# Antibody variants against Halorubrum FAD synthase

An arginine projecting from a helix was the landmark of this site on FAD synthase (ribL) from *Halorubrum lacusprofundi*. Beside that helix lay an acidic loop, stretches of strand and the protein's N-terminus. All structures and binding effects described here were predicted by computation, and none was measured in a laboratory.

Target sequence: MTRVVAQGTFDLLHPGHVHYLEDAATYGDELHAIVARRTNVTHKPAPILCAEQRRDMVAALTAVDEAHLGHPEDVFVPIQRLDPDVIVLGFDQHHDEADIAAALAERGIDCRVERASGRDPRYEDELLSSGDIVDRILKQRGSDCDGAREGQR

Starting antibody Fv: VH: EVQLVQSGAEVKKPGESLKISCKGSGYSFTTYWIGWVRQMPGKGLEWMGFIFPADSWTFYSPSFQGQVTISADKSISTAYLQWSSLKASDTAMYYCAKPWTFGDRYPFDYWGQGTLVTVSS VL: DIVMTQSPDSLAVSLGERATINCKSSKSILYSDANKNYLAWYQQKPGQPPKLLIYWASTLESGVPDRFSGSGSGTDFTLTISSLQAEDVAVYYCQQYYRLPHTFGQGTKVEIK

Predicted starting complex, target first:
């Protein structure tokens, strides 16, 4: 049984997330998704949804066999617990496969590192990032300052 | 070197609570699964469940789900097996055990000495 | 859950003779990509915790005498004691660790005839 791990924030789910997880699932028999804790999301805005809700949404996806919360201090804890055969990085993830493989080997984890394919937009006006979704919500429903709302009444 | 030392034998009555312990030493306690195994008198080994002490993630065999609580206190390198209300059928030897490496797909190469629990009216 | 079934439940063997214990899993426990069978054998002597003898179906644990051997693949496994010694009187258990829960066989008691 080949165990695959994918990891991400998975905030406001979008087709990019679904594609990543579907592609990751093709590398093995079980796909485990690790959902990052808010404290470990330091390179971008904090997620909108709490970790438990994001995990539950990811767990409901057909491609995912089990979803797990990340560790608040050490991102390798759930990876050590799972001891996966393959870790699949997201298409855009900035990490170097060789650096991840070295960090895993240092911890005694014998694991292949792969990278998922990207997903092109399929529909006009399709949103493929949580940031784009947040921006759309703010543009359509947000208020910039007190009493200065445009087009609302 | 690597040791799993369990708490002493217990004699209890039905309906009482109980928490037995397994202290690990000689290794990095938090990075290895700790398992619990039951052996009823004259019977075979039964796999009860696992805990990963670093994050307290637990898995229970279906036969034991809801019957016991497995926990760990990583600050004192100790795992626990706990009953809220003992039954006479809980009379058994209880072992803790661990694999030699990471992950949940390895057998047990280190075993505690066992804790005999006797539940009688 | 994967059910592990041992046979026989007990056996009596004369000193120096071969003892053979079988273990069958209800599903394959072979990871074919690594050619590894996730099967262990344990020995338990009276009043003692179990002791790991064999893992990955055929790999002998350090310190275990070479009269013990494991064989088989997929669903059918065998523990062999080539020349039974007095200290080998024990109950022997197989266990799968391929998926949770890590189920044990019911045990096989080995006695001197």
């Amino acid at each position: 049984m080949t165990r695959v791990v994918a990891q991400g924030t998975f905030d406001l789910l979008h087709p990019g997330h679904v594609h990543y997880l579907e592609d990751a699932a093709t590398y093995g028999d079980e796909l485990h998704a690790i959902v990052a804790r808010r404290t470990n999301v330091t390179h971008k805005p904090a997620p909108i949804l709490c970790a438990e809700q994001r995990r539950d949404m990811v767990a409901a996806l057909t491609a995912v066999d089990e979803a797990h919360l990340g560790h608040p201090e050490d991102v390798f804890v759930p990876i050590q617990r799972l001891d996966p055969d393959v870790i699949v990085l997201g298409f855009d993830q900035h990490h170097d496969e060789a650096d991840i493989a070295a960090a895993l080997a240092e911890r005694g984890i014998d694991c292949r590192v792969e990278r998922a394919s990207g997903r092109d937009p399929r529909y006009e006006d399709e949103l493929l990032s949580s940031g784009d979704i947040v921006d759309r919500i703010l543009k359509q429903r947000g208020s910039d300052c007190d009493g200065a709302r445009e087009g609302q009444r | 070197e690597v040791q799993l030392v369990q708490s002493g034998a217990e004699v209890k009555k039905p309906g009482e609570s109980l928490k037995i312990s397994c202290k690990g030493s000689g290794y990095s306690f938090t990075t290895y699964w700790i398992g619990w195994v039951r052996q009823m008198p004259g019977k075979g080994l039964e796999w009860m469940g696992f805990i990963f002490p670093a994050d307290s993630w637990t898995f229970y065999s279906p036969s034991f789900q809801g019957q016991v609580t497995i926990s760990a206190d990583k600050s004192i390198s100790t795992a626990y097996l706990q009953w809220s209300s003992l039954k006479a059928s809980d009379t058994a030897m209880y072992y803790c055990a661990k694999p030699w490496t990471f992950g949940d797909r390895y057998p047990f190469d280190y075993w505690g000495q066992g804790t005999l629990v006797t539940v009688s009216s | 859950d994967i059910v592990m079934t041992q046979s026989p439940d007990s056996l009596a063997v004369s000193l120096g003779e071969r003892a053979t214990i079988n273990c069958k899993s209800s599903k394959s426990i072979l990871y074919s990509d690594a050619n590894k069978n996730y099967l262990a054998w344990y020995q338990q002597k009276p009043g003692q915790p179990p002791k790991l003898l064999i893992y990955w179906a055929s790999t002998l644990e350090s310190g275990v005498p070479d009269r013990f051997s494991g064989s088989g693949s997929g669903t059918d496994f065998t523990l062999t004691i080539s020349s039974l010694q007095a200290e080998d009187v024990a109950v022997y258990y197989c266990q799968q660790y391929y998926r949770l829960p890590h189920t044990f066989g019911q045990g096989t008691k080995v006695e001197i005839k």

Numbering is sequential along each chain and follows no antibody scheme. Binder residues are marked VH or VL, and unmarked residues belong to the target.

In the starting model, VH Trp33, VH Phe52, VH Asp55 and VH Trp57 gathered around the helical arginine, Arg81. CDR-H3 reached Arg3, Asp83 and Asp85, while VL covered Met1 and Thr2. Each step mutated the baseline, meaning the best design up to that point, and was compared with it.

## 1. VL Ala34 to Ile

Our model estimated that mutating VL Ala34 to Ile did not appreciably change binding. This CDR-L1 alanine had no stable contact with the target, and neither did the isoleucine, so the branched hydrocarbon apparently found nothing to lie against. Nearby VL Tyr31 gained a hydrogen bond to Asp85 without evident benefit, and the starting design remained the baseline.

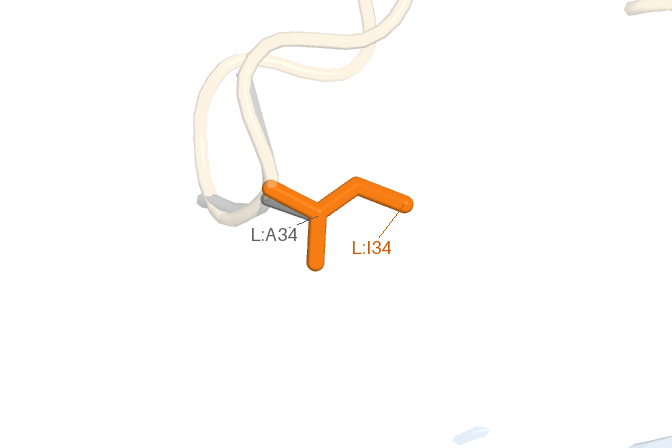
VL Ala34 (gray) to Ile (orange), with no target residue close enough to be drawn in the blue used for the target. Dashes in these pictures mark polar contacts in a single prediction; a bond that most other predictions lack is treated as absent in the text.

## 2. VL Ala34 to Met

Computationally, the binder carrying VL Ala34 to Met bound comparably to the baseline. Methionine is longer and more flexible than isoleucine, yet it too made no lasting contact, which suggested that hydrophobic bulk had little to offer here. A salt bridge appeared elsewhere, between VL Arg99 and Glu30, but the mutation was not kept.

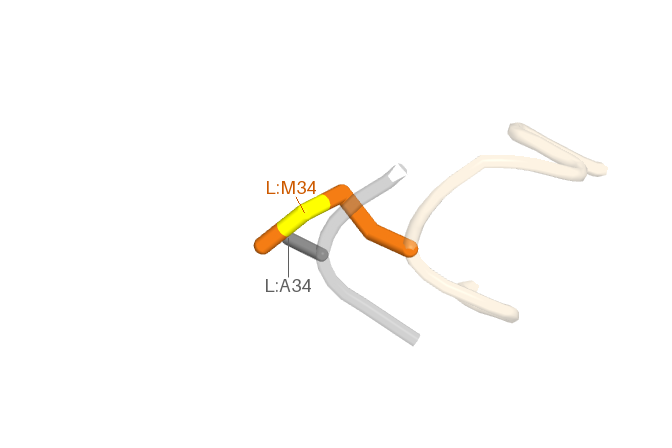
VL Ala34 to Met, with no target residue near enough to show.

## 3. VL Ala34 to Lys

If VL Ala34 was changed to Lys, the binder was predicted to bind the target better. Where alanine had been idle, lysine formed a salt bridge with Asp85 in the acidic loop. Since isoleucine and methionine had added size to no effect, the likely advantage was a positive charge on a chain long enough to reach the carboxylate. This variant became the baseline.

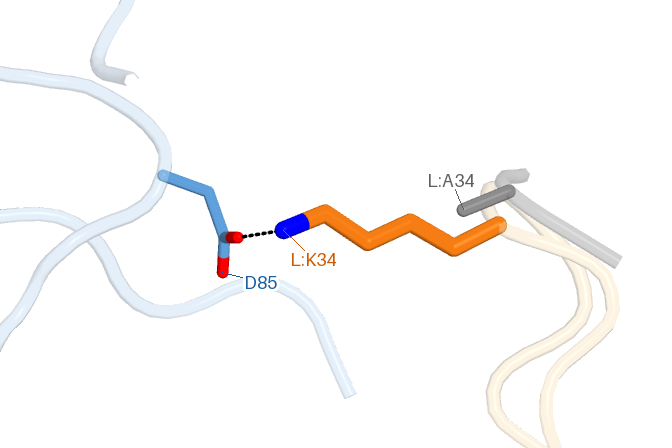
VL Ala34 to Lys, shown with the target's Asp85.

## 4. VL Tyr31 to His

When VL Tyr31 to His was introduced into the baseline, predicted binding held steady. The CDR-L1 tyrosine had rested against Met1, Thr2 and Asp85, with hydrogen bonds to Thr2 and Asp85. The smaller histidine kept only the packing and hydrogen bond with Asp85.

Meanwhile, VL Lys34 gained a salt bridge to Asp110 and a hydrogen bond to its backbone, and VH Phe102 traded contact with Asp83 for contact with Arg107. These gains may have offset the loss at the N-terminus. The tyrosine was retained.

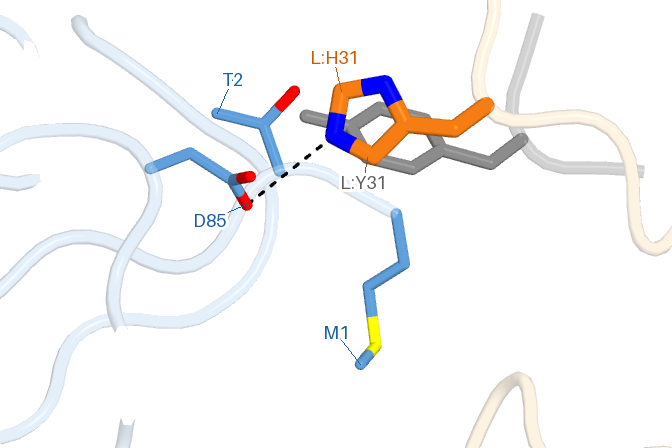
VL Tyr31 to His, shown with the target's Met1, Thr2 and Asp85.

## 5. VH Arg105 to Asp

Our model estimated that VH Arg105 to Asp greatly diminished binding. This CDR-H3 arginine had formed a salt bridge with Asp85 and hydrogen bonds to the backbones of Met1 and Asp83. It had also lain against Arg3 despite their shared charge.

With aspartate, the binder could not be placed reliably on the target, so its new contacts were unknown. Aspartate is short, lacks arginine's hydrogen-bond donors and would bring a negative charge toward the acidic loop, all plausible reasons for the loss. The arginine stayed.

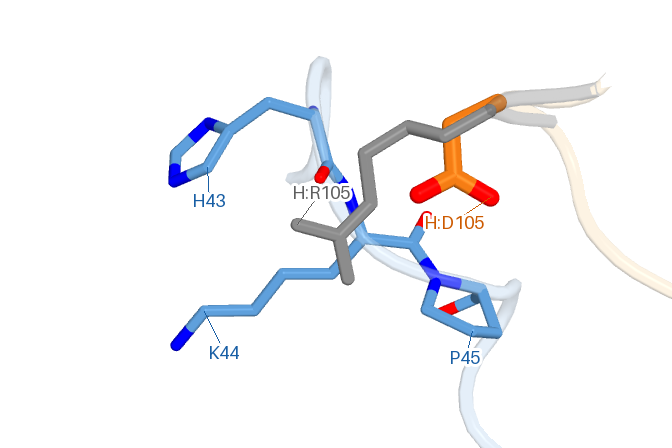
VH Arg105 to Asp, with the old binder laid onto the new pose and the target's His43, Lys44 and Pro45 drawn.

## 6. VH Phe59 to Gln

In the calculations, the binder carrying VH Phe59 to Gln bound about as well as the baseline. The phenylalanine, in CDR-H2, had no persistent partner on the target, and glutamine only grazed the strand residue Glu66. VL Asp33 also lost a hydrogen bond to Thr2. The aromatic ring seemed dispensable, but a neutral amide offered no clear gain and was not adopted.

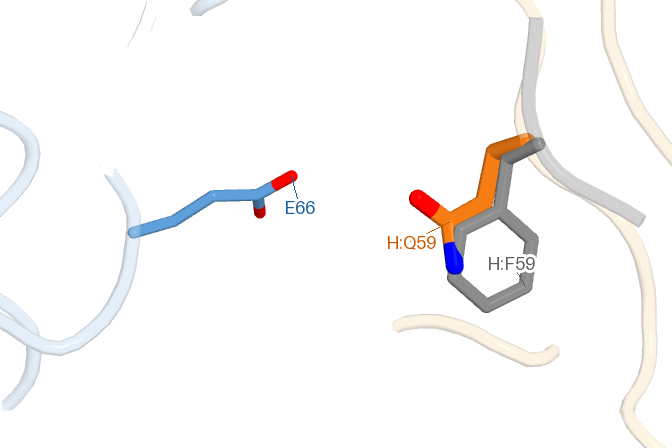
VH Phe59 to Gln, shown with the target's Glu66.

## 7. VH Phe59 to Arg

If VH Phe59 was mutated to Arg, the binder was expected to bind better. Arginine formed a salt bridge with Glu66, which phenylalanine had left unengaged and glutamine had merely brushed. Its extra reach and complementary charge probably explained the difference, outweighing the lost contact between VL Arg99 and Met1. VH Arg59 joined VL Lys34 in the baseline.

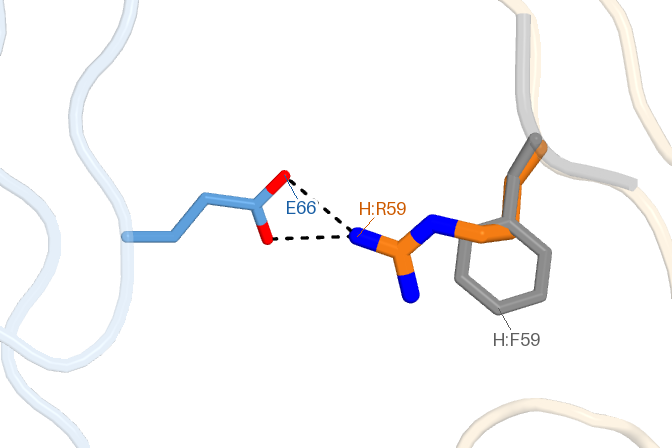
VH Phe59 to Arg, shown with the target's Glu66.

## 8. VH Gly103 to Asn and VL Tyr31 to Thr

When VH Gly103 to Asn and VL Tyr31 to Thr were introduced together, computed binding declined sharply. The CDR-H3 glycine had only skimmed Gln80, Arg81 and Asp83, whereas asparagine pressed against Asp83 and hydrogen-bonded to it. In CDR-L1, threonine still met Met1 but gave up the tyrosine's contacts with Thr2 and Asp85.

The effects spread. VH Arg105 settled against Met1, and VL Asp33 against Thr2, close to the like-charged Asp29. At the helix, VH Trp33 lost its hydrogen bond to the Arg81 backbone, and VH Phe52 and VH Ala54 came away from Val77. A side chain in place of glycine may have displaced the binder, or the missing tyrosine ring may have loosened it. Neither mutation was tested alone, and both were dropped.

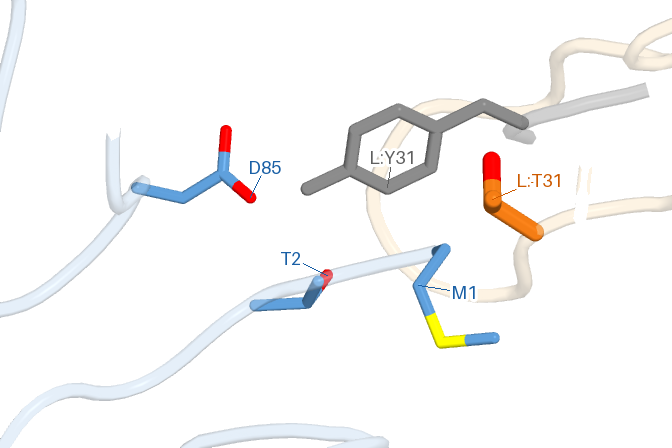
VL Tyr31 to Thr, shown with the target's Met1, Thr2 and Asp85.

## 9. VH Trp57 to Ser and VH Asp104 to Trp

Our model estimated that VH Trp57 to Ser with VH Asp104 to Trp severely weakened binding. In the baseline, the CDR-H2 tryptophan had covered His68 and Arg81, and the CDR-H3 aspartate had formed a salt bridge with Arg3. The double mutant yielded no trustworthy arrangement of the complex. Removing a broad ring from one target arginine and a countercharge from another could each have been costly, but their shares could not be separated. The baseline stood.

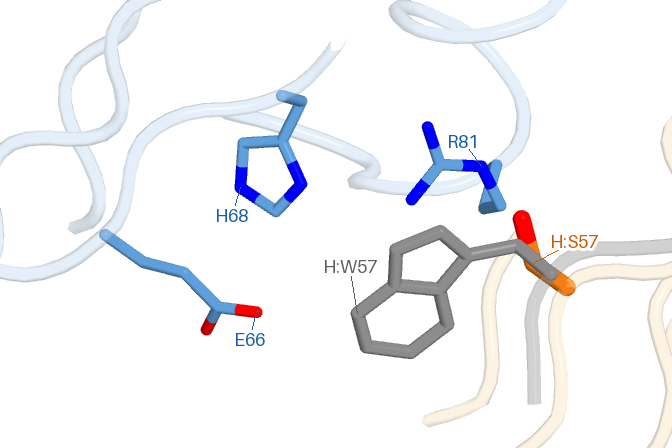
VH Trp57 to Ser, shown with the target's Glu66, His68 and Arg81.

## 10. VH Trp57 to Asp and VH Thr101 to Arg

Computationally, the binder carrying VH Trp57 to Asp and VH Thr101 to Arg bound favorably compared with the baseline. Aspartate gave up the tryptophan's contact with His68 but stayed against Arg81 and added a salt bridge to it. In CDR-H3, where threonine had made no stable contact, arginine donated a hydrogen bond to the backbone of Gly108.

VL Arg99 also regained Met1, while VH Arg59 now sat near Arg81, a potential repulsion that the new carboxylate may have softened. Either new polar contact could have helped, so the credit belonged to the pair. Both mutations were carried forward.

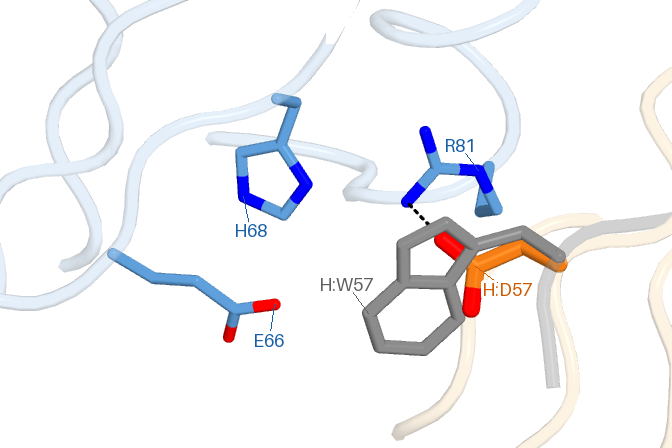
VH Trp57 to Asp, shown with the target's Glu66, His68 and Arg81.

## 11. VH Asp55 to Trp and VH Asp57 to Trp

If VH Asp55 to Trp and VH Asp57 to Trp were both made, the binder was predicted to bind far worse. These CDR-H2 aspartates had held Arg81 through packing and salt bridges, and VH Asp55 had also touched Val77. The mutant's placement was too uncertain for its contacts to be read.

Earlier baselines had accommodated VH Trp57 while VH Asp55 was present. The likelier problems were therefore bulk at VH position 55 or the removal of all the negative charge around Arg81. Both aspartates were kept.

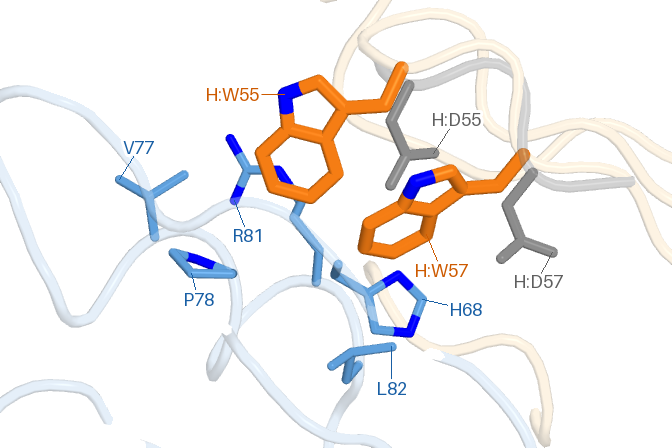
VH Asp55 to Trp and VH Asp57 to Trp, with the old binder laid onto the new pose and the target's His68, Val77, Pro78, Arg81 and Leu82 drawn.

## 12. VH Arg101 to His

When VH Arg101 to His was introduced, modelled binding stayed about level. The hydrogen bond to the Gly108 backbone gave way to glancing contact with Asp83 and Gly108. VH Phe102 also left Asp83, and VL Arg99 left Met1.

The arginine's hydrogen bond thus appeared dispensable. This hinted that VH Asp57 had mattered more in step 10, although it was never tested beside the original VH Thr101. The baseline kept its arginine.

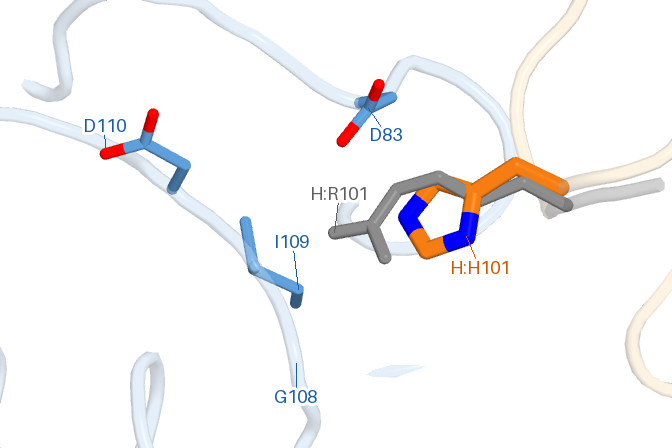
VH Arg101 to His, shown with the target's Asp83, Gly108, Ile109 and Asp110.

## 13. VH Phe52 to Tyr and VH Asp104 to Trp

Our model estimated that VH Phe52 to Tyr with VH Asp104 to Trp reduced binding by a wide margin. In CDR-H2, tyrosine kept the phenylalanine's contacts with Val77 and Arg81 but lost Gln80. In CDR-H3, tryptophan lay against Arg3 where aspartate had made a salt bridge. VH Phe102 moved off Gln80, Asp83 and Ile109 and onto Arg107, and VL Lys34 gained a salt bridge with Asp110.

Both variants containing VH Trp104 had fared badly, which suggested that a ring was a poor substitute for a charge opposite Arg3. Each carried another mutation, however, so the tyrosine could not be cleared. Neither change was kept.

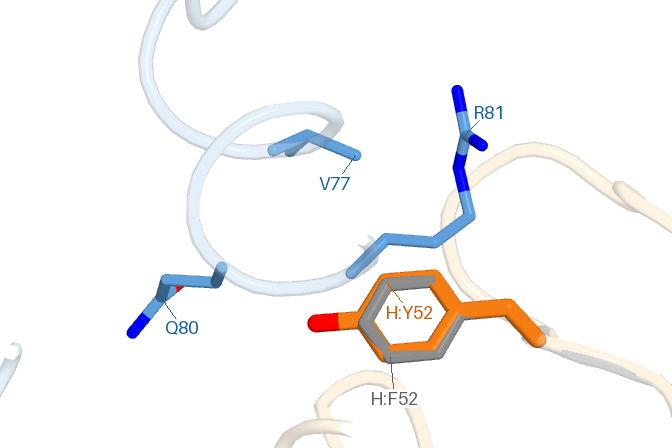
VH Phe52 to Tyr, shown with the target's Val77, Gln80 and Arg81.

## 14. VH Asp55 to Leu and VH Arg101 to Met

Computationally, the binder carrying VH Asp55 to Leu and VH Arg101 to Met bound less well than the baseline. Leucine nestled against His71, Val77 and Arg81 but could not replace the aspartate's salt bridge to Arg81. Methionine only brushed Gly108, without the arginine's hydrogen bond. VH Thr31 gained contact with Gln80, while VH Phe52 and VH Ala54 lost Val77, and VH Ala54 lost its backbone hydrogen bond to His71.

Because histidine had been tolerated at VH position 101, the loss of VH Asp55 was the more probable cause, though it was not isolated. The baseline was unchanged.

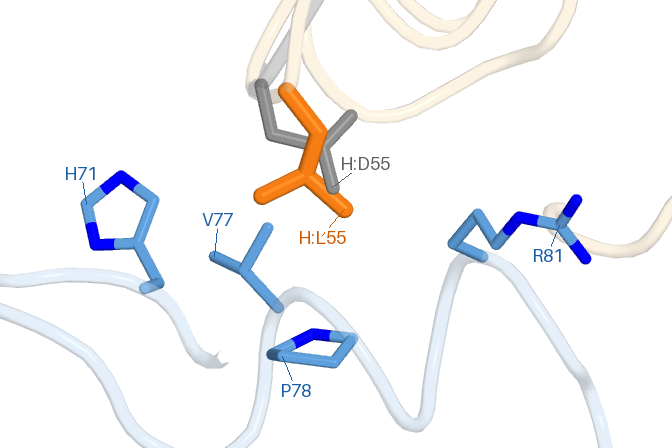
VH Asp55 to Leu, shown with the target's His71, Val77, Pro78 and Arg81.

## The final design

The best design came from step 10. It combined VL Ala34 to Lys, VH Trp57 to Asp, VH Phe59 to Arg and VH Thr101 to Arg. It was predicted to bind far better than the start, and its interface was modelled with confidence.

Final sequence: VH: EVQLVQSGAEVKKPGESLKISCKGSGYSFTTYWIGWVRQMPGKGLEWMGFIFPADSDTRYSPSFQGQVTISADKSISTAYLQWSSLKASDTAMYYCAKPWRFGDRYPFDYWGQGTLVTVSS VL: DIVMTQSPDSLAVSLGERATINCKSSKSILYSDKNKNYLAWYQQKPGQPPKLLIYWASTLESGVPDRFSGSGSGTDFTLTISSLQAEDVAVYYCQQYYRLPHTFGQGTKVEIK

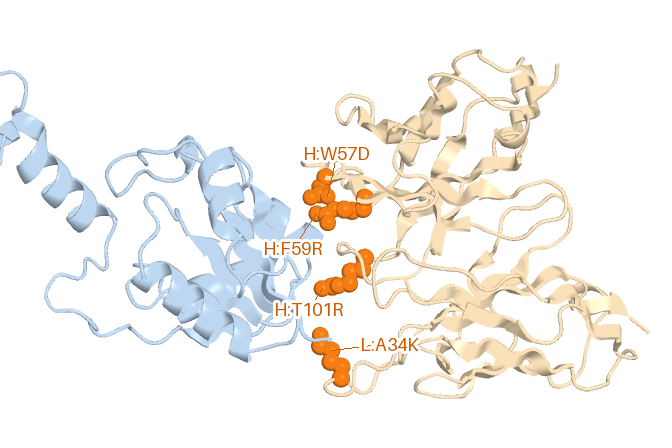
The whole final complex, with the target pale blue, the binder pale orange and the side chains that differ from the start as orange spheres.

## What this target wanted from a binder

The predictions favored complementary charges set among aromatic contacts. At the helix, that meant acidic side chains at VH positions 55 and 57 facing Arg81, with the rings of VH Trp33 and VH Phe52 alongside and VH Ala54 against Val77. They also favored an acid at VH position 104 for Arg3, and long basic side chains opposite the target's acids: VH Arg59 for Glu66, and VH Arg105 and VL Lys34 for Asp85.

VH Phe102 and VH Tyr106 supplied aromatic cover around Asp83, while VL Tyr31 and VL Tyr98 held the N-terminus. Histidine was tolerated at VL position 31 and VH position 101.

The clearest thing to avoid was charge reversal at VH Arg105. Paired mutations also argued, less directly, against hydrophobic replacements for VH Asp55 or VH Asp104. The same held for shrinking VL Tyr31 to Thr while enlarging VH Gly103, whose backbone hydrogen-bonded to that of Gln80 in the final model. At the idle VL position 34 and VH position 59, neutral substitutions changed little, and predicted binding improved only when the side chain reached an opposite charge.